Client: The target is a DUF192 domain-containing protein from Gammaproteobacteria.

Target sequence: MTKQLSLLGVLVLFLSSCHINQHRVTINDITFAVELADDDNKRALGLMYRKEMADDDGMLFIFPDSQMRAFWMKNTLIPLDILYFDANKKIVSISENTPPCKNTSSRCPNYPSLKPTKYVLEINAGLSEKYGFKAGDEMIINLK

Starting minibinder: EESPELAAVRERLRRINPDGILHVDFDGRPLPRDGETPTGRPYVPIDQLTPEQLEQVRALLAQ

The two are predicted to dock like this:
Amino acid sequence: MTKQLSLLGVLVLFLSSCHINQHRVTINDITFAVELADDDNKRALGLMYRKEMADDDGMLFIFPDSQMRAFWMKNTLIPLDILYFDANKKIVSISENTPPCKNTSSRCPNYPSLKPTKYVLEINAGLSEKYGFKAGDEMIINLK
Amino acid sequence: EESPELAAVRERLRRINPDGILHVDFDGRPLPRDGETPTGRPYVPIDQLTPEQLEQVRALLAQ
Repeated sequence: MTKQLSLLGVLVLFLSSCHINQHRVTINDITFAVELADDDNKRALGLMYRKEMADDDGMLFIFPDSQMRAFWMKNTLIPLDILYFDANKKIVSISENTPPCKNTSSRCPNYPSLKPTKYVLEINAGLSEKYGFKAGDEMIINLK
Repeated sequence: EESPELAAVRERLRRINPDGILHVDFDGRPLPRDGETPTGRPYVPIDQLTPEQLEQVRALLAQ
């Protein structure tokens, strides 16, 4: 009894420790460890050229202002869900299952936010449906 | 109220940009359509471009 409780307690703490030195975002009790794209160069690069990403990882784009924004998948090799957030950190729209675009031209499709956006979260495709993320859901940001 | 010249610019933009948007810089000025626009760049729906923005587009298209 006591040993099983200790083992479960250690597991919970271990999972928390795996994310303690990383920036994190949480939506509906689902937590992602995120890289930040908080300047022009990081945002322009995004997740380009990444061959894989774990389902509990993502990238948080932070913009200096709230504007209508369009993302593309140019040189992005993995499919993504693109979640658009307003300045209050609420989802305003989601572009689900955006396919890779290995295109050197300027003709990769745009995925518009449809509403003013200050934050964007990119995660693996399909996770928004899996976790039931929808417009109005709030993101909590924990920067380290 | 929209002049025939500006209406023609808007219609040409719809043909060039079938997604119905136009990227703008931080000052709201239209950007060239070439492929150097970073992801997350601001946009204006083509149907919501102001006469001033359409004039700026017309000048870019004349180059």

Consultant: All structures and binding outcomes here are computer predictions rather than measurements.

Client: Is the Y43F candidate a poorer binder of the target than the starting design?

Consultant: Yes, it is predicted to be poorer, so Tyr43 stays. The mutation removes a hydroxyl from the binder's second strand. Neither design is placed reliably on the target, so contacts cannot explain the loss.

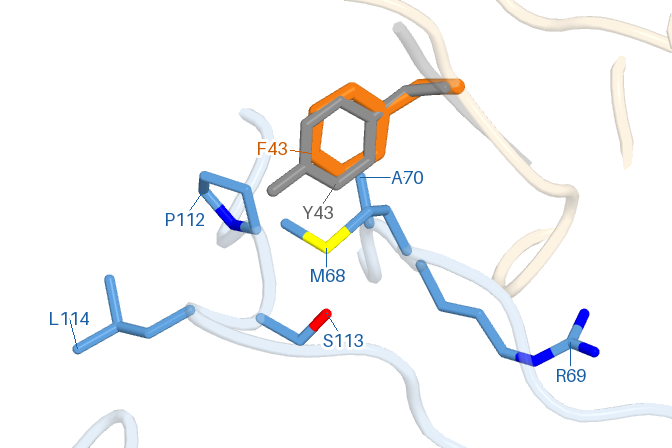
Y43F, with the old side chain gray, the new one orange and target residues blue, including Met68, Pro112 and Leu114. These views use one predicted model apiece and draw its polar contacts as dashes; the text goes by what most predictions agree on, which may be fewer bonds.

Client: Does the P42Y candidate retain less affinity than the starting design?

Consultant: Yes, it is expected to retain less, and Pro42 stays. A large, more flexible aromatic residue replaces a rigid proline in a binder loop, but both binding modes are too uncertain to show why that hurts.

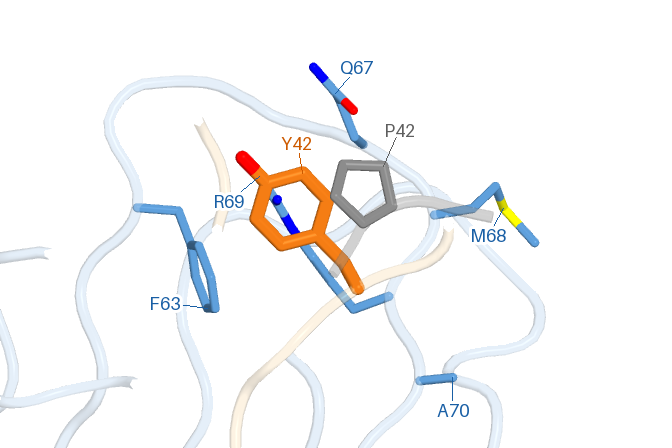
P42Y with target residues Phe63, Gln67, Met68, Arg69 and Ala70.

Client: I'm curious whether G40S leaves the target bound more firmly than the starting design does.

Consultant: No, less firmly in the prediction, so Gly40 stays. Serine adds a small polar side chain to the same binder loop. Again, there is no dependable placement from which to read a cause.

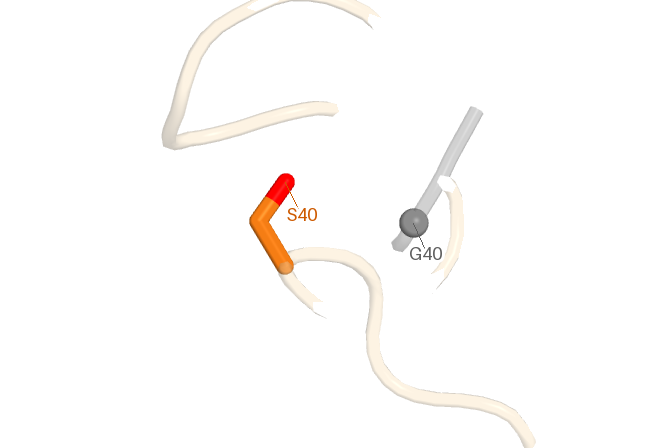
G40S, with the old binder superimposed on the new pose.

Client: Tell me whether R41Q makes binding better or worse than in the starting design.

Consultant: Better, as modelled, and this becomes the best design so far. The binder now takes a defined position, with the backbone of its loop residue Gln41 hydrogen-bonded to the backbone of target Ala70. That bond does not use the side chain, so the benefit may be indirect. Removing a positive charge could ease the approach to a target segment carrying Arg69.

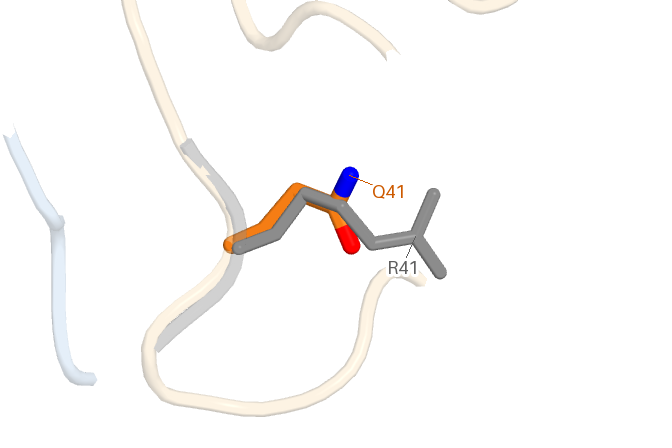
R41Q, with no target residue near enough to be drawn.

Client: Claim: the T37P candidate and the best design so far bind about equally. True or false?

Consultant: False; the candidate is predicted to bind better, and T37P is carried forward. Threonine and proline both only graze target Trp72 from this loop position, so contacts don't explain the gain. Proline restricts backbone motion and may help hold the loop in its binding shape.

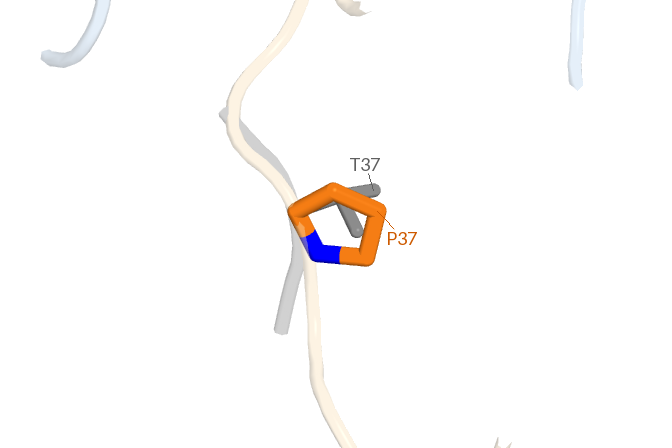
T37P in close-up on the binder.

Client: Quick sanity check on Q41R: gain, loss, or wash?

Consultant: A large predicted loss, so Gln41 stays. With arginine back in the binder loop, the defined arrangement that included the backbone bond to target Ala70 becomes uncertain. The preference for glutamine over arginine therefore holds with the binder's Pro37 present too.

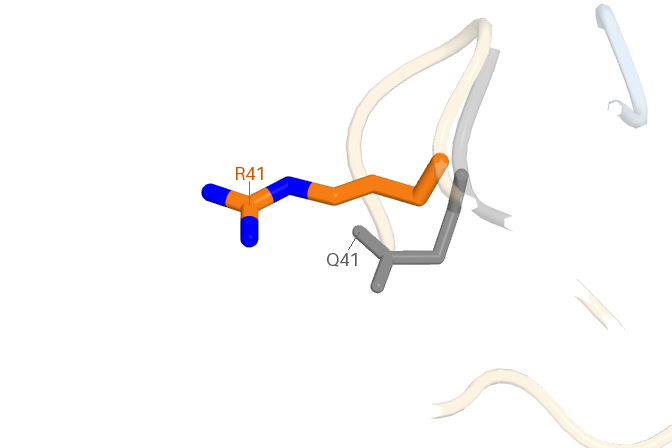
Q41R, with no target residue near enough to be drawn.

Client: Is the T39M candidate a poorer binder than the best design so far?

Consultant: Yes, far poorer by prediction, and it is dropped. The binder's loop residue Thr39 rests against target Phe71 and Trp72 and hydrogen-bonds to the Trp72 backbone. Methionine is longer and has no hydroxyl for that bond, which may be why the candidate finds no convincing placement.

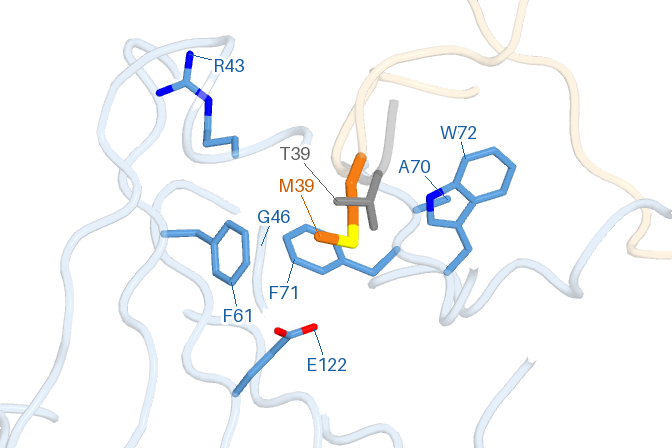
T39M among target residues including Arg43, Phe61, Phe71 and Trp72.

Client: Does the Q41F candidate retain less affinity than the best design so far?

Consultant: Yes, its predicted affinity is lower, so Gln41 remains. Phenylalanine keeps the loop's backbone bond to target Ala70, leaving the loss unexplained by contacts. A neutral, polar side chain may suit this binder position better than an aromatic or positively charged one.

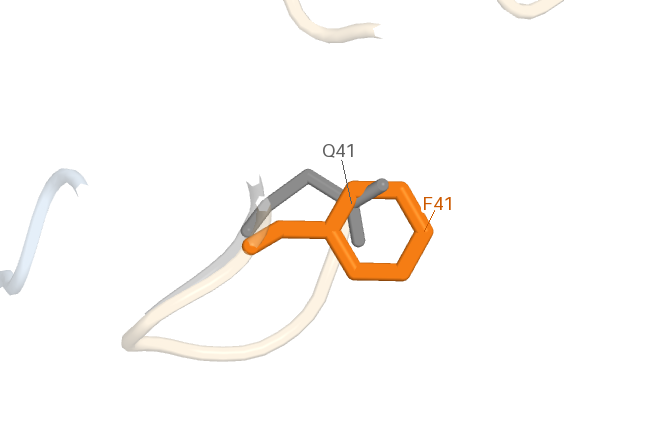
Q41F in close-up on the binder.

Client: I'm curious whether N17D leaves the target bound more firmly than the best design so far does.

Consultant: No, about as firmly in the model, and it is not adopted. The binder's loop residue Asn17 has no consistent target contact in this design, while aspartate just brushes target Arg107. Their charges are complementary, but the encounter seems too marginal to help.

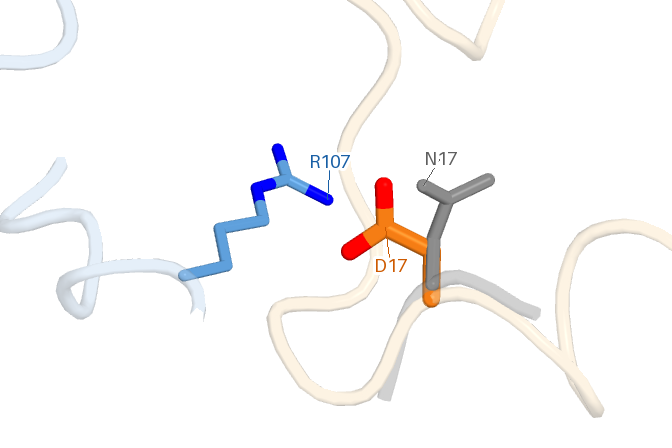
N17D with target Arg107.

Client: Tell me whether Y43F, now made in the best design so far, leaves binding better or worse.

Consultant: Worse, as computed, so Tyr43 is kept. Either ring on the binder's second strand lies against target Met68, Arg69, Ala70 and Pro112, and the backbone pairing with Met68 survives. Phenylalanine loses the hydrogen bond to the backbone of target Leu114, which suggests that tyrosine's hydroxyl contributes beyond the ring's packing.

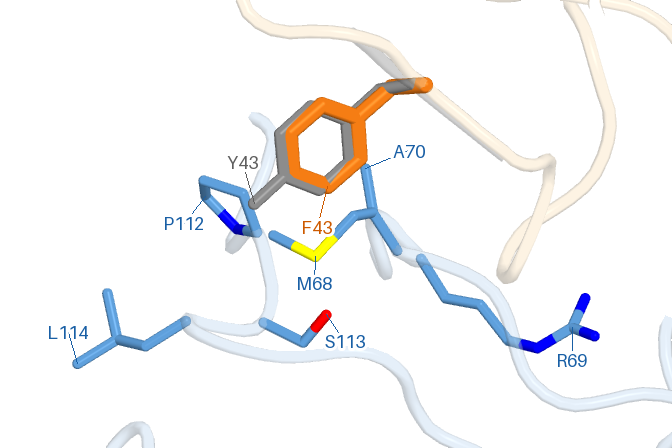
Y43F with target residues including Met68, Arg69, Ala70, Pro112 and Leu114.

Client: Claim: the T39N candidate and the best design so far bind about equally. True or false?

Consultant: False; it is predicted to bind worse, and Thr39 stays in the binder loop. Asparagine still hydrogen-bonds to the backbone of target Trp72 and sits against Phe71, but no longer packs against Trp72. The bond alone appears insufficient, and threonine's compact, methyl-bearing branch probably fits these aromatic residues better.

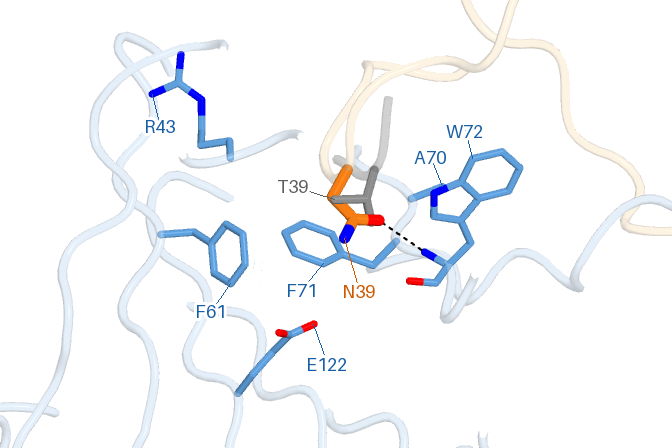
T39N with target residues including Ala70, Phe71 and Trp72.

Client: Quick check on F26N: gain, loss, or wash?

Consultant: A predicted gain, making this the best design so far. The binder's loop residue Phe26 leans on target Asp65, whereas Asn26 hydrogen-bonds through its backbone to target Gln67. A hydrophobic ring is a poor partner for a carboxylate, and the smaller polar residue may let the loop settle against this polar patch.

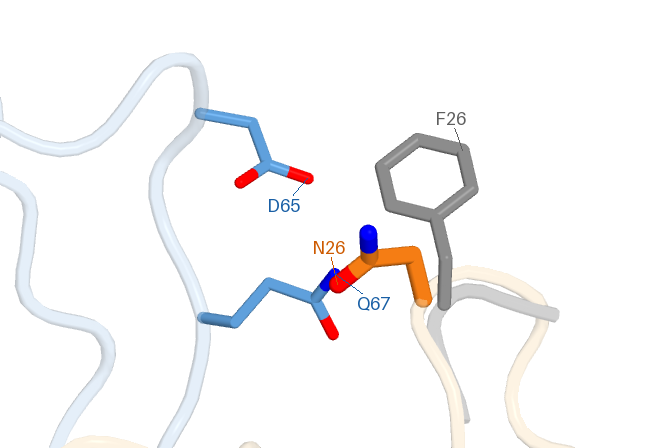
F26N with target Asp65 and Gln67.

Client: Is the G35N candidate a poorer binder than the best design so far?

Consultant: No, it is modelled as roughly equivalent, and Gly35 is retained. This binder loop glycine only skims target Arg107, and asparagine makes no lasting contact. The position seems to accept that side chain without benefiting from it.

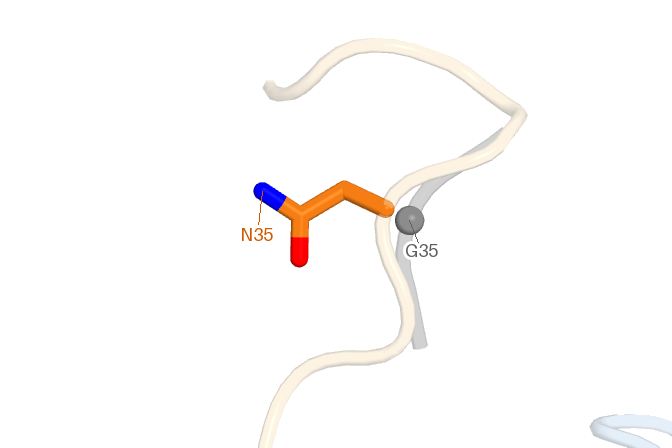
G35N, with no target residue near enough to be drawn.

Client: Does the P42L candidate retain less affinity than the best design so far?

Consultant: Yes, far less is predicted, so Pro42 stays. This binder proline nestles against target Gln67, while the leucine candidate has no reliable binding mode. Leucine is also nonpolar, so the missing feature may be proline's ring, which constrains the loop just before the second strand.

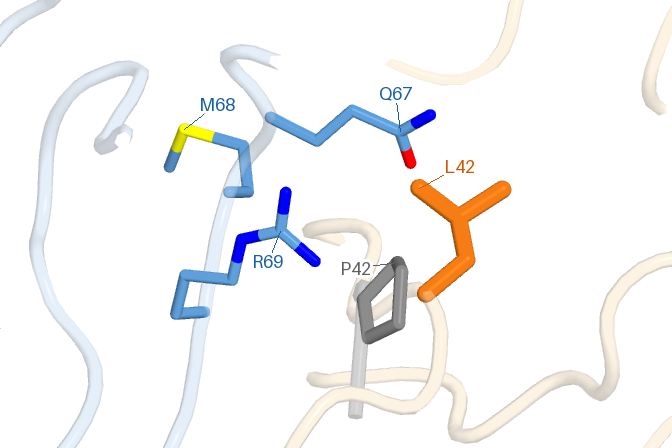
P42L with target Gln67, Met68 and Arg69.

Client: I'm curious whether G40M leaves the target bound more firmly than the best design so far does.

Consultant: No, much less firmly by prediction, and it is set aside. The backbone of the binder's Gly40 hydrogen-bonds to target Arg69 and to the backbone of Ala70. With methionine, the binder's position becomes uncertain. Such a close approach by the loop may leave no room for a side chain.

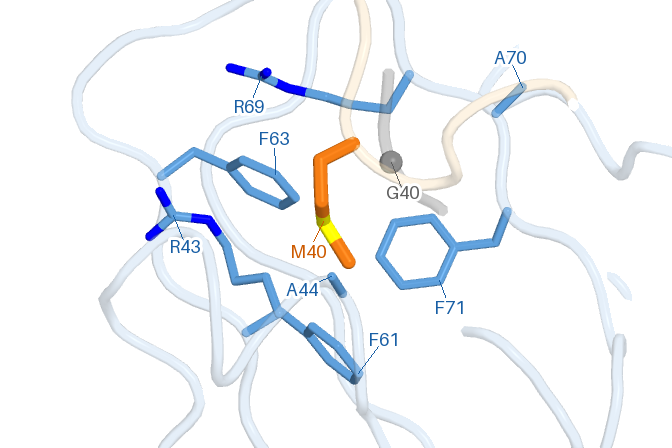
G40M among target residues including Phe61, Phe63, Arg69 and Ala70.

Client: Tell me whether P42V makes binding better or worse than in the best design so far.

Consultant: Far worse in the model, so the binder keeps Pro42 and its contact with target Gln67. The valine candidate cannot be placed with confidence. Valine is close to proline in size, so together with the tyrosine and leucine results, this points to loop geometry more than bulk.

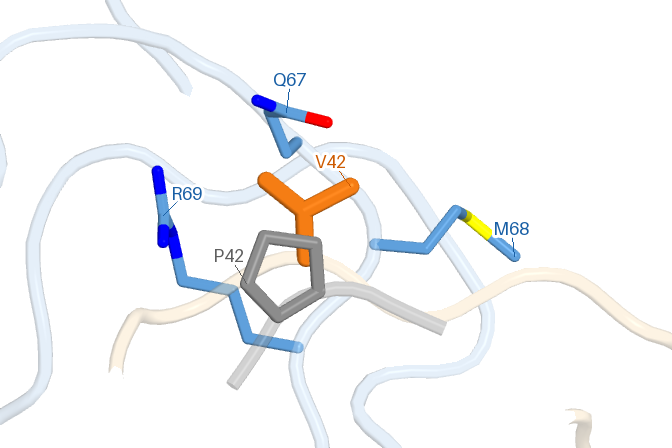
The P42V candidate overlaid on the earlier design's pose, with target Gln67, Met68 and Arg69.

Client: Claim: the R33P candidate and the best design so far bind about equally. True or false?

Consultant: False; it is expected to bind better, and R33P is carried forward. Both residues at this loop position hydrogen-bond through the backbone to target Arg107. The new contacts arise elsewhere on the binder: the Ile16 backbone and Asn17 hydrogen-bond to Arg107, and Glu36 packs against it. Removing a like charge, stiffening the loop, or both may help the binder close around that target arginine.

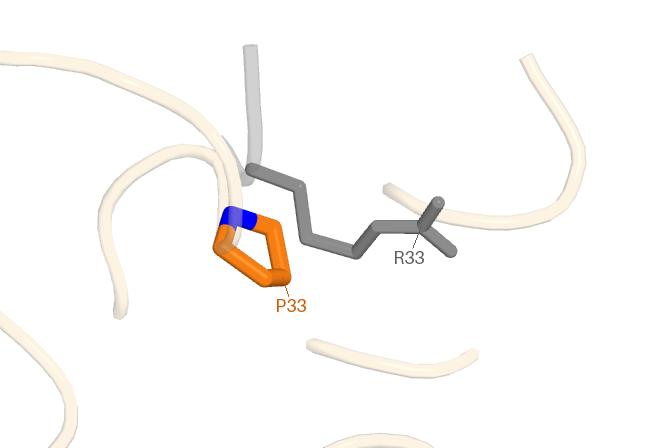
R33P in close-up on the binder.

Client: Quick check on G40L: gain, loss, or wash?

Consultant: A large computed loss, so Gly40 stays. Glycine supports the loop's backbone bonds to target Arg69 and Ala70, whereas leucine yields no trustworthy arrangement. Since even serine fares worse in the starting design, this binder position probably needs glycine's small size or its unusual backbone freedom.

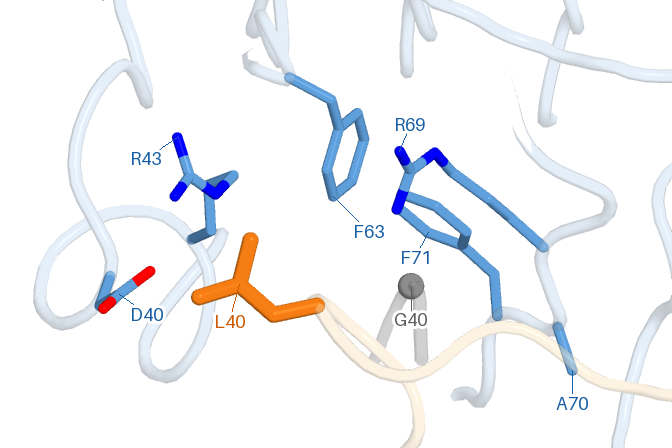
The G40L candidate overlaid on the earlier design's pose, with target residues including Phe63, Arg69 and Ala70.

Client: Is the T39Y candidate a poorer binder than the best design so far?

Consultant: Yes, it is predicted to be far poorer, and Thr39 stays. Tyrosine still packs against target Phe71 and Trp72 and also reaches Arg43 and Ala44, while the binder's Asp19 gains packing with target Asn110 and a hydrogen bond to its backbone.

However, threonine's bond to the target's Trp72 backbone disappears. The binder also loses the backbone bonds from Gln41 to target Ala70 and from Asn26 to target Gln67, along with Glu36's packing against target Arg107. The bulky ring seems to shift the binder, and the added contacts do not compensate.

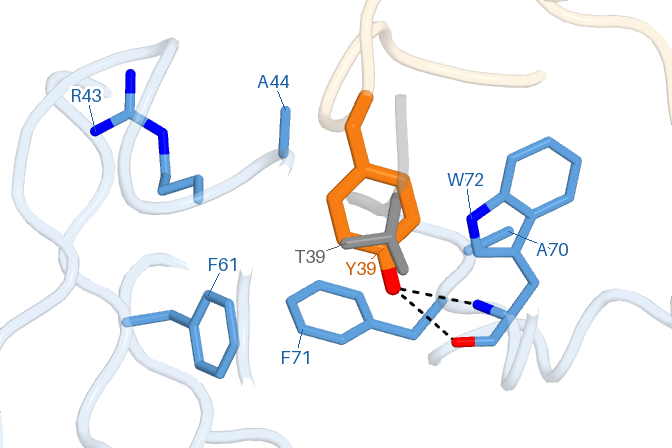
T39Y with target residues including Arg43, Ala44, Phe71 and Trp72.

Client: Which design is best overall?

Consultant: The one combining F26N, R33P, T37P and R41Q, which is predicted to bind far better than the start, with a confidently modelled interface.

Its sequence: EESPELAAVRERLRRINPDGILHVDNDGRPLPPDGEPPTGQPYVPIDQLTPEQLEQVRALLAQ

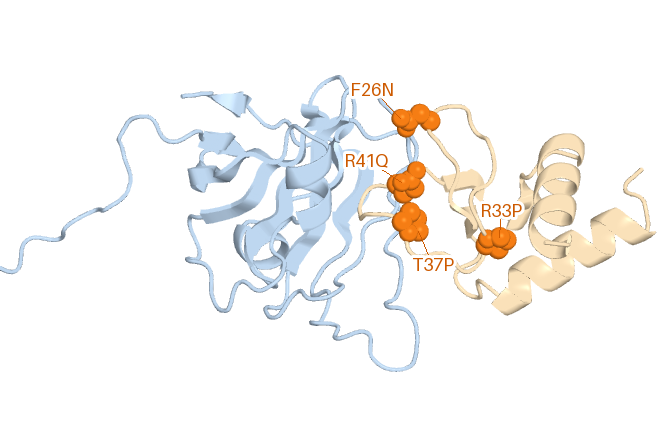
The whole final complex, with the target pale blue, the binder pale orange and side chains that differ from the start as orange spheres.

Client: What does this target want from a binder?

Consultant: The predictions favor a closely fitted stretch at binder positions 39 to 43, running along target Met68 to Trp72 and hydrogen-bonding to its backbone. Thr39 supplies a compact side chain that both packs and bonds. Gly40 allows close backbone contact, neutral Gln41 is preferred to arginine or phenylalanine, and Pro42 meets target Gln67 while probably setting the loop's shape. Tyr43 offers a ring for packing and a hydroxyl for the backbone of target Leu114.

Around that core, they favor prolines at binder positions 33 and 37, and asparagine over phenylalanine at 26. Target Arg107 is held by the binder's Ile16, Asn17, Pro33 and Glu36. Glu36 also forms a salt bridge with target Lys74, and the binder's Asp19, Ile21 and His23 meet target Asn110, though no mutation tests those side chains.

The changes to avoid are adding a side chain at binder position 40, enlarging Thr39, replacing Pro42, removing Tyr43's hydroxyl, and placing arginine at 33 or 41. Extra packing is not expected to pay when it costs the hydrogen bonds to the target's backbone.